# A helical minibinder against a pentapeptide repeat protein

A lone tryptophan, set in a loop near the end of the target chain, marks the middle of this binding site. Arginines lie to one side of it and a largely hydrophobic helical stretch to the other. The target is a pentapeptide repeat-containing protein from Chloroflexota, possibly a single domain of it, and the binder is a 90-residue miniprotein. All structures and changes in binding described here are computed predictions, not measurements.

Target sequence: MHETDLRGADLNRAFLFNAYLRKADMRGADLYRTNLSEVDLRGTDLRGVDLREADLDKADLDGVKYNERTRWPQGLVHYFTRALLED

Starting binder: SIRKAIMNVMKVLNELENELEEIKKSDKKTAKKASKESIKKTEELLKIIKKILEKAKNPKHRRILRFLAAIVISDKEDFEEILEKLEKED

Structure prediction before any mutation:
Amino acid sequence: MHETDLRGADLNRAFLFNAYLRKADMRGADLYRTNLSEVDLRGTDLRGVDLREADLDKADLDGVKYNERTRWPQGLVHYFTRALLED
Amino acid sequence: SIRKAIMNVMKVLNELENELEEIKKSDKKTAKKASKESIKKTEELLKIIKKILEKAKNPKHRRILRFLAAIVISDKEDFEEILEKLEKED
């Protein structure tokens, strides 16, 4: 599943728990309300993706590509709290 | 410190996101006023993030700040959409 082409995919409300999406191209995909908990998203291209109300708990977002059209779910502050405290 | 400044940004952002949920439960008059105020707060928060970025040298801190800015922009758009819908109902 690494480097998968998912451009424009309709994954609204999909259950992708613990999936391996590292370096996937998801530009323009609809991830609204998708369960992405514990998913490996490292290096994934999220430009123009709608992630509103998606569950990103414990997901790995290192190196994701995003732009001003990417819409983010609420509550991502917890992700940064952990990253900020790591030295 | 830069770490403390980032933590303050995250605290303010969390408060703004709580306000977004409260606006959805509010009557039209309250929601309209709160949306306008929240948009202003997101704009001020973006200015603060930019000022912190001018001082931050740690690449990790800089990546976090840029990501937080992207989240604030996304939240501002949510407030703007709510306000737009409310103004159409006038």

The binder meets the target with two helices. Helix 3 crosses the target's aromatic residues Y66, W72 and F80, then presents acidic side chains to its R52 and R71. Helix 1 follows the target from Q74 to L84. Each mutant is made from, and compared with, the reference, meaning the best design so far, initially the starting binder.

## The aromatic centre and the flank at target L84

R66T/F67Y changes neighbouring residues on helix 3. Binder R66 only grazes target Y66, whereas F67 nestles among target V64, Y66, W72 and F80 and hydrogen-bonds to Y66 through its own backbone. Upon this double mutation, the complex is predicted to form far less readily. No reliable binding arrangement emerges, so there are no new contacts to inspect. A tyrosine hydroxyl may be costly to bury in that hydrophobic cluster, but threonine is also a poor helix former, and either could be responsible.

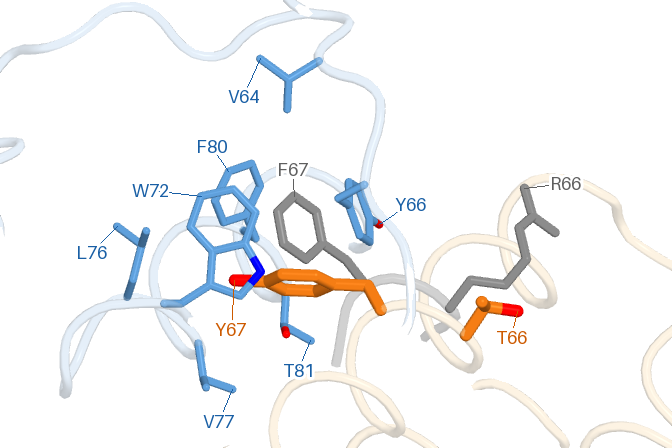
F67Y and R66T near target V64, Y66, W72 and F80, with old side chains in gray, new ones in orange and target residues in blue. Only one of the repeated predictions is pictured each time, with dashes for its possible hydrogen bonds; only those that persist from model to model count as bonds in the text.

M7Y replaces a helix 1 methionine that rests against target L84. As for binding, this mutant is modelled to behave much like the reference, and it is not kept. The tyrosine leans on the same leucine, which suggests that the position has room for a ring but gains little from it.

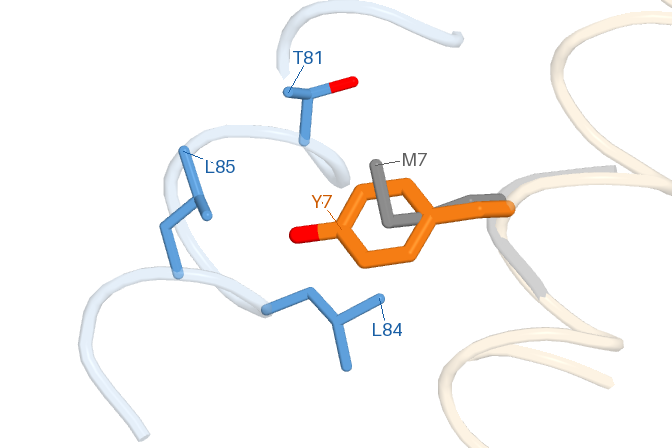
M7Y beside target T81, L84 and L85.

## The binder's glutamates

E17A shortens a helix 1 glutamate that lies against target Q74 and hydrogen-bonds to the backbone of G75. Should it be adopted, the target is expected to be held more weakly, so E17 stays. The mutant's placement on the target is uncertain. Alanine cannot make that side-chain hydrogen bond, and its loss plausibly loosens this part of the helix from the target loop.

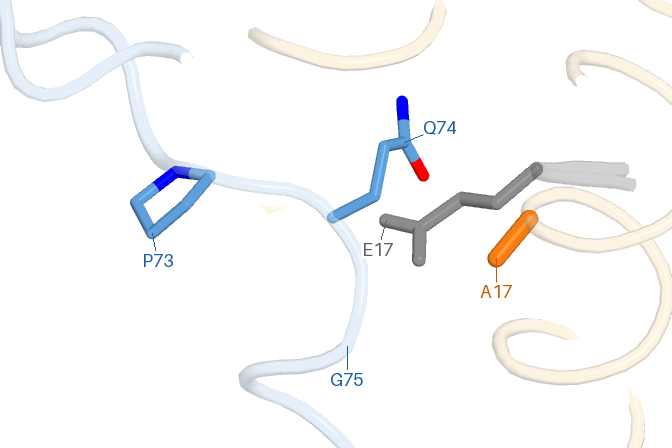
E17A beside target P73, Q74 and G75.

E81R reverses the charge of a helix 3 residue that forms salt bridges with target R52 and R71. Introducing it lowers the binder's predicted affinity, and the complex cannot be modelled with confidence. The likely reason is electrostatic, since a positive side chain would now face arginines that previously had a carboxylate partner.

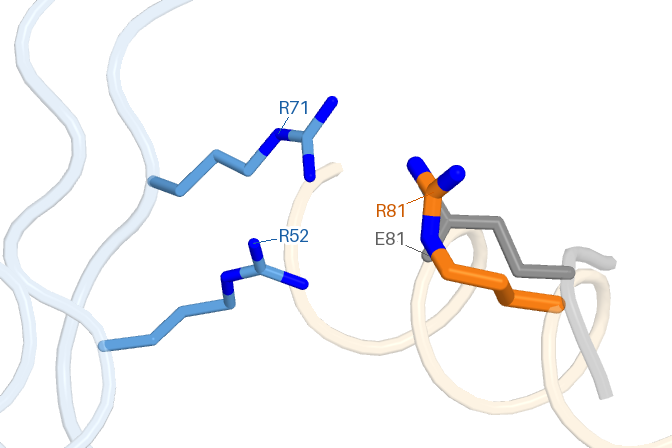
E81R with target R52 and R71.

## Along the target's helical stretch

I6L/I71L turns two binder isoleucines into leucines. I6 touches target L84, and I71 sits against target W72, L76 and F80. With both mutations, the binder is expected to bind about as tightly, and the reference stands. Binder L6 still meets L84, while L71 keeps W72 and L76 but loses F80. Elsewhere, binder K60 and I64 no longer lie against target A83 and L84, respectively. Enough hydrophobic contact apparently survives to absorb these shifts.

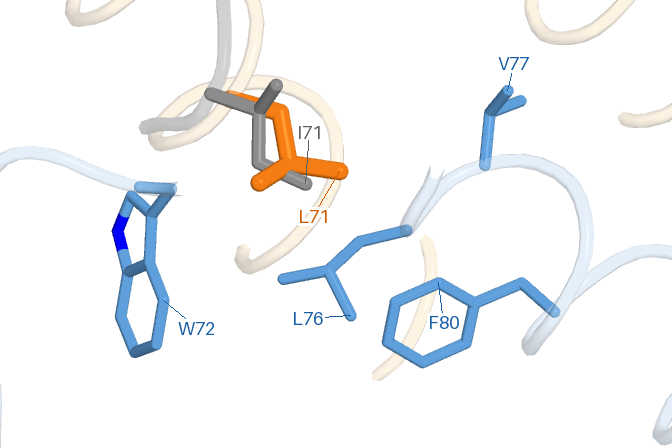
I71L among target W72, L76, V77 and F80.

R3F puts an aromatic ring near the start of helix 1, where the arginine leans on target L84. Upon this mutation, the modelled complex forms about as readily, and R3 is retained. The phenylalanine reaches target L85 as well as L84, and binder K60 trades its packing against target A83 for a hydrogen bond to the L84 backbone. Extra hydrophobic contact at this rim seems to be worth little.

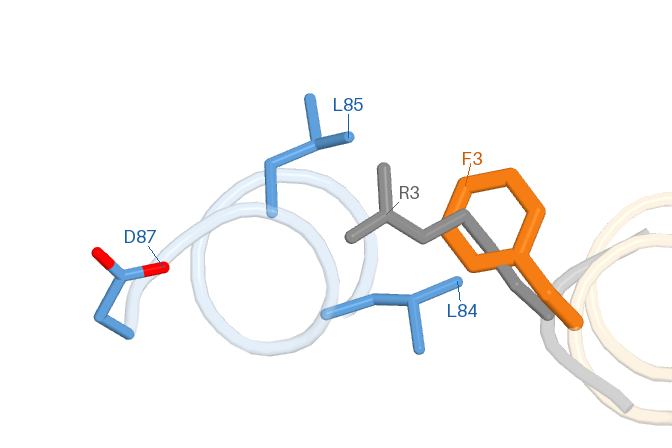
R3F near target L84, L85 and D87.

M10N places a short, polar side chain where the binder's methionine spans target V77, F80 and T81. For this mutant, predicted binding is much the same as for the reference, which stays. The asparagine remains against V77 and F80 and hydrogen-bonds to T81 and the V77 backbone, while binder F67 exchanges target V64 for Y79. The new hydrogen bonds probably compensate for the lost hydrophobic surface, as a polar group can sit at an interface if it finds partners.

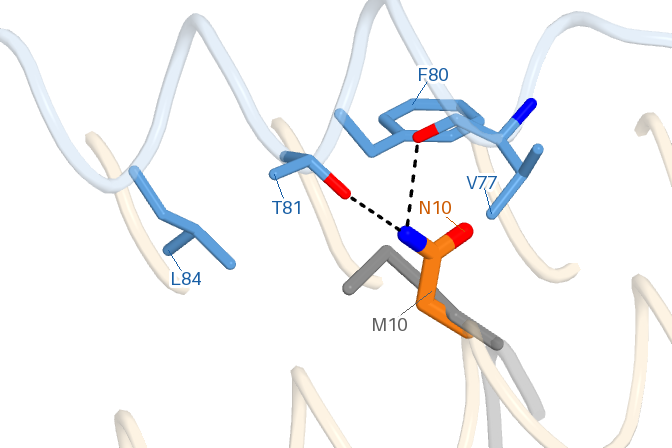
M10N facing target V77, F80, T81 and L84.

I6K/K60E alters charges on both contacting helices. Binder I6 touches target L84, while K60 lies along target A83 and L84 and hydrogen-bonds to the backbones of A83 and E86. Should this pair be adopted, the predicted hold on the target will be far weaker, and no dependable structure of the complex results. Lysine at position 6 would put a charge beside a leucine, and glutamate at 60 could not donate hydrogen bonds to backbone carbonyls and might be repelled by the target's acidic tail. Their contributions cannot be separated.

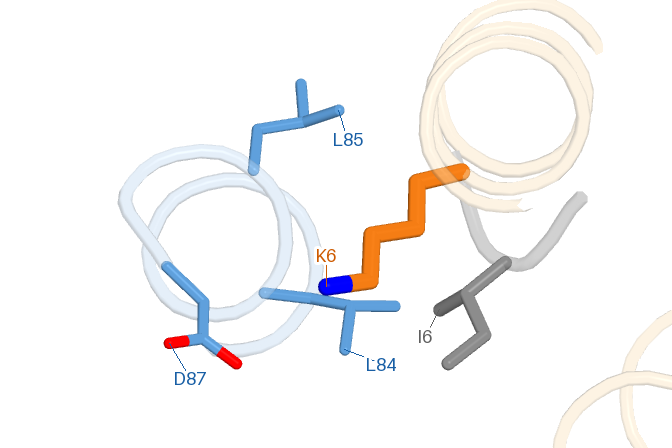
I6K near target L84, L85 and D87.

I64M offers a more flexible side chain where the helix 3 isoleucine contacts target F80, A83 and L84. Introducing it leaves the computed affinity about where it was, so it is not carried forward. Methionine reaches the same residues, although binder F67 slips away from target V64. Hydrophobic character may matter more here than exact shape.

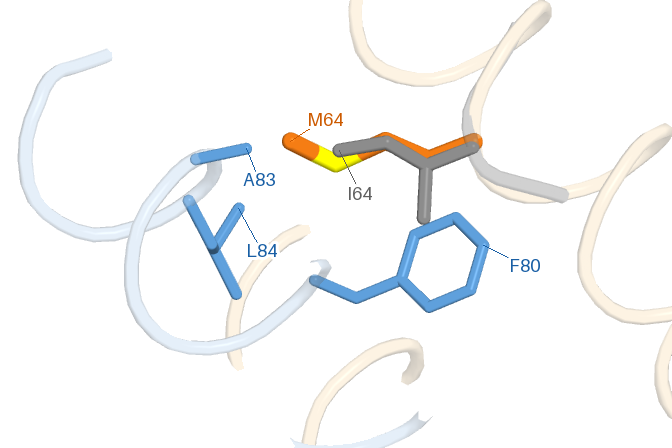
I64M against target F80, A83 and L84.

## Around the target's arginines

N14L/D78G changes a helix 1 asparagine that just brushes target V77 and a helix 3 aspartate that forms a salt bridge with target R71. With these mutations, the binder is expected to bind about as tightly, and the reference is unchanged. Binder L14 now contacts target H78, while G78 hardly reaches R71. Binder S74 picks up packing and a hydrogen bond with that arginine, and E17 adds a backbone hydrogen bond to target Q74. Either the salt bridge contributes little or these gains offset its loss.

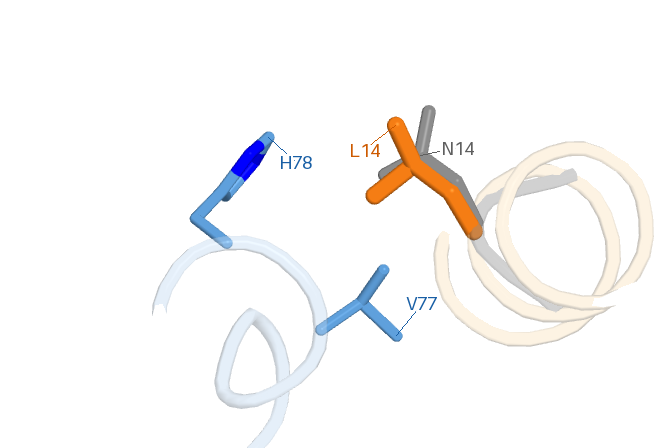
N14L beside target V77 and H78.

E81A removes the binder carboxylate that bridges target R52 and R71, leaving a neutral methyl group. Upon this mutation, the complex is predicted to form less readily, and its geometry becomes uncertain. Alanine brings no repulsion and suits a helix well, so the result, taken with E81R, points to the salt bridges themselves as valuable.

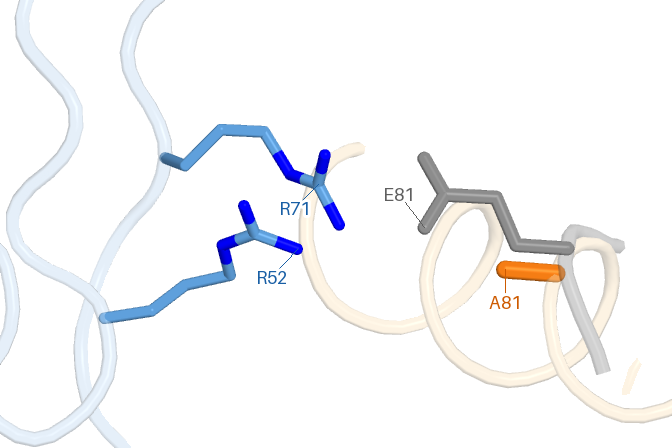
E81A with target R52 and R71.

E77T removes the binder carboxylate one helical turn earlier, which also pairs with target R71. In this case the mutant is predicted to bind more tightly, and it becomes the reference. The threonine rests against R71 without a salt bridge, so the contacts alone do not explain the gain. One possibility is that binder D78 and E81 already satisfy the arginine, leaving E77 as surplus negative charge near target E68.

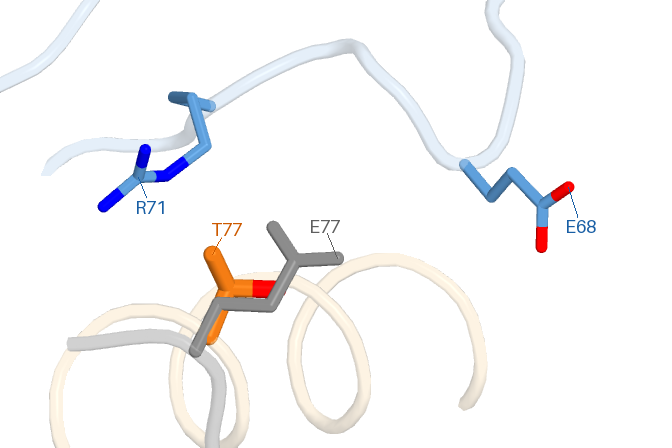
E77T near target E68 and R71.

## Hydrogen bonds to the target's backbone

K60R exchanges one basic residue for another. In the new reference, binder K60 touches target A83, hydrogen-bonds to its backbone and forms a salt bridge with target D87. Should arginine be adopted, the target is expected to be held about equally tightly, and the lysine stays. R60 keeps only the packing against A83, and binder M10 loses touch with target F80. The lysine's polar contacts may be worth little because water competes for them at the edge of the site.

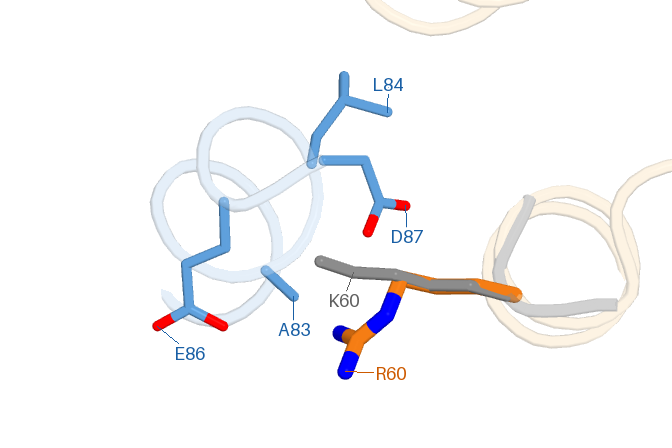
K60R near target A83, L84, E86 and D87.

E17K reverses the charge of the binder glutamate that lies against target Q74 and bonds to the G75 backbone. Introducing it lowers the predicted affinity. The lysine still touches Q74, but the G75 hydrogen bond is gone, as are those from binder E21 to target Q74 and from binder R3 to the target's L84 backbone. New contacts from binder K60, I64 and F67 do not make up the difference. As with alanine, the simplest reading is that this loop favors a hydrogen-bond acceptor.

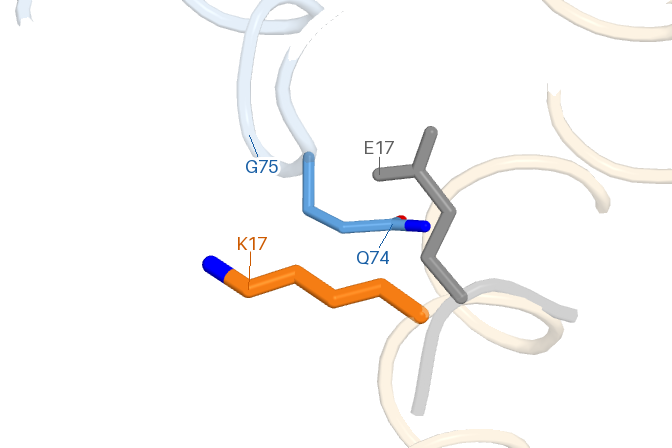
E17K beside target Q74 and G75.

## The surface around target W72

A70S adds a hydroxyl to a helix 3 alanine that sits against target Y66. With this mutation, the binder is expected to bind more tightly, and S70 joins T77 in the reference. The serine keeps the Y66 contact and hydrogen-bonds to target W72. On helix 1, L13 gains contact with target V77 and N14 bonds to target H78, while R3 loses its bond to the target's L84 backbone. The likely benefit is a polar partner for the tryptophan at very little cost in bulk.

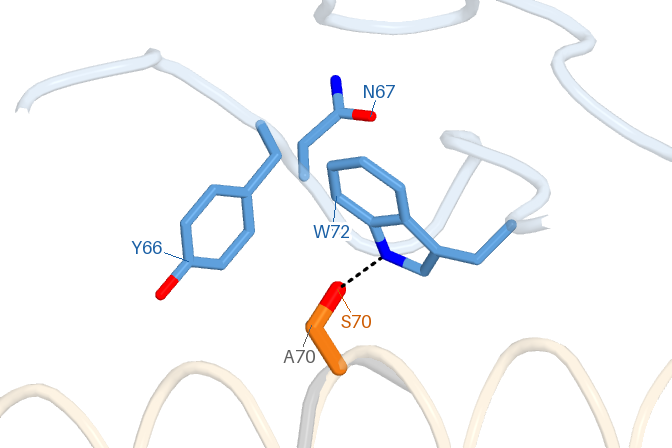
A70S with target Y66, N67 and W72.

L68I/I71V reshapes the hydrophobic face of helix 3. In the reference, binder L68 touches target F80, and I71 touches target W72 and L76. Upon these mutations, the modelled complex forms more readily, and both are carried forward. I68 stays on F80, while V71 keeps W72 and exchanges L76 for F80. Binder K60 gains contact with target L84 and I64 with A83, whereas M7, M10 and N14 lose contacts with target L84, V77 and H78, respectively. Helix 3 may be seating more snugly, though neither mutation can be credited alone.

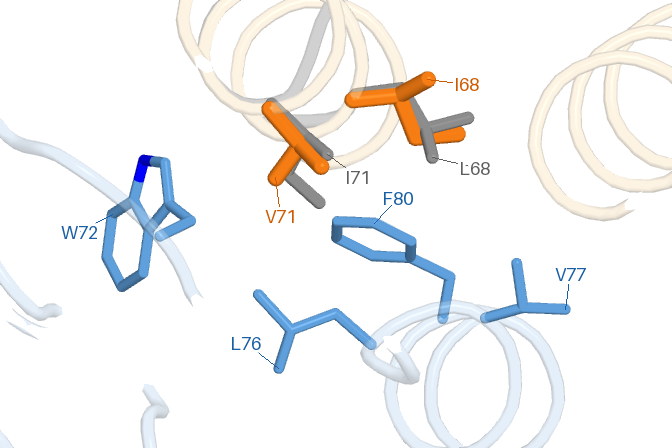
I71V and L68I against target W72, L76, V77 and F80.

## The rim and the centre of the interface

R3K changes the binder arginine that rests on target L84 to a lysine. Here the prediction is for binding much like that of the reference, so R3 remains. The lysine touches the same leucine, and binder M7 regains its contact there. Together with R3F, this suggests a position with little preference among these side chains.

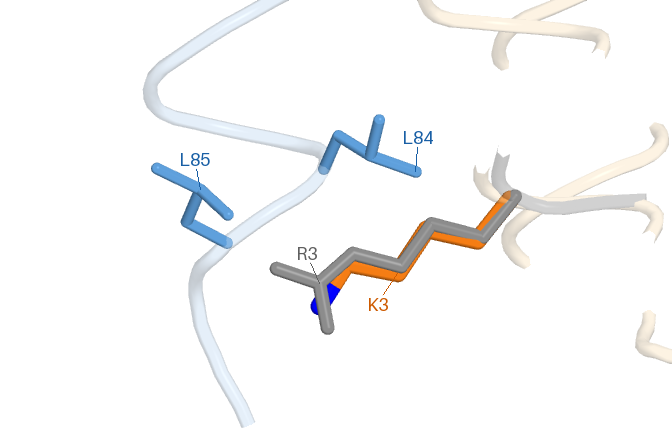
R3K beside target L84 and L85.

E17P/E81Q replaces the binder glutamate at target Q74 and G75 along with the one that bridges target R52 and R71. Should both be adopted, the target is predicted to be held far more weakly. P17 touches Q74 without bonding to G75, and Q81 makes only a glancing contact with R71, although binder M7 returns to target L84. Losing both polar anchors probably explains the size of the drop, and proline may also distort helix 1.

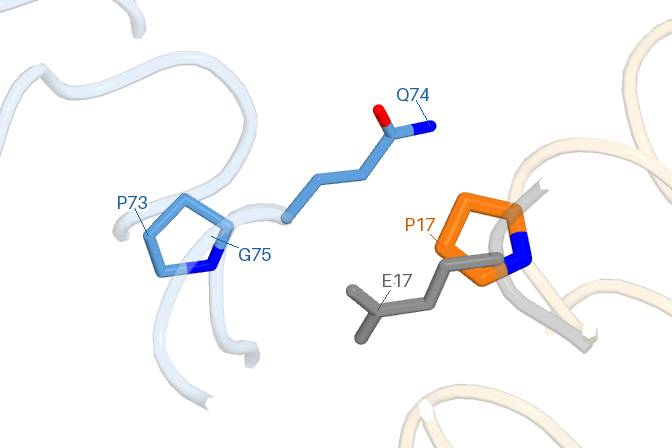
E17P beside target P73, Q74 and G75.

R66F/V71L changes a binder arginine that skims target Y66 and the valine that sits against target W72 and F80. Introducing the pair lowers the computed affinity, and the reference is kept. Binder F66 still scarcely meets Y66, while L71 contacts target W72, L76 and V77 and gives up F80. Binder M7, M10 and N14 recover their earlier contacts, but K60 loses its hold on target L84 and the E86 backbone. This looks like a partial reversal of the shift seen with L68I/I71V. Leucine was tolerated in place of isoleucine in I6L/I71L, so it may simply fit less well than valine, though a cost from F66 cannot be excluded.

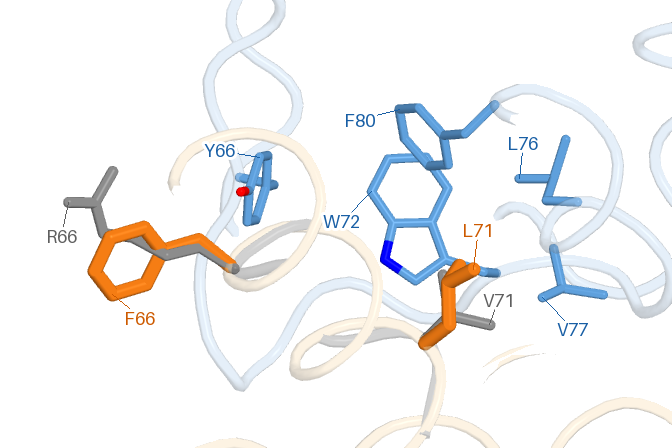
V71L and R66F near target Y66, W72, L76, V77 and F80.

## The interface as a whole

The best design is L68I/A70S/I71V/E77T. It is predicted to bind far better than the starting binder, and its interface is modelled with confidence.

Final binder: SIRKAIMNVMKVLNELENELEEIKKSDKKTAKKASKESIKKTEELLKIIKKILEKAKNPKHRRILRFIASVVISDKTDFEEILEKLEKED

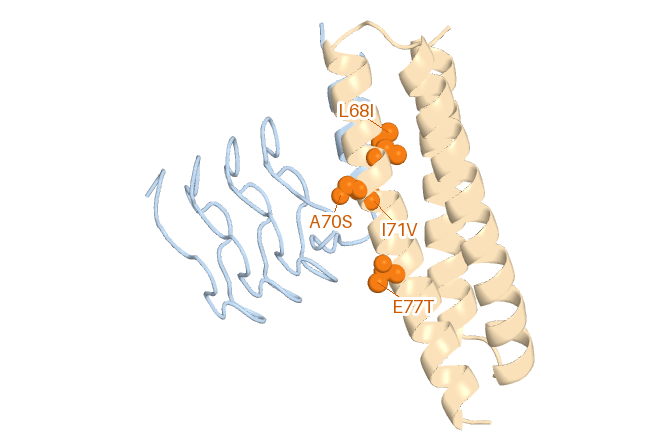
The whole final complex, with the target in pale blue, the binder in pale orange and side chains that differ from the start as orange spheres.

At the centre, the predictions favor a helix that fits closely over target Y66, W72 and F80. That means phenylalanine at binder position 67, a hydrophobic residue at 64, isoleucine and valine together at 68 and 71, and a serine at 70 to hydrogen-bond with the tryptophan, whose backbone is met by binder S74.

On either side, they favor glutamates at binder position 17, for the target's G75 backbone, and at 81, for its R52 and R71. Not every salt bridge helps, since neutral threonine does better than glutamate at binder position 77. Binder positions 3, 7 and 10 accept the alternatives tried, and 60 takes lysine or arginine.

The predictions argue against removing or reversing the charge of binder E17 or E81. They also disfavor R66T/F67Y and R66F/V71L at the aromatic centre and I6K/K60E beside target L84, although each of those warnings applies to the pair of mutations together.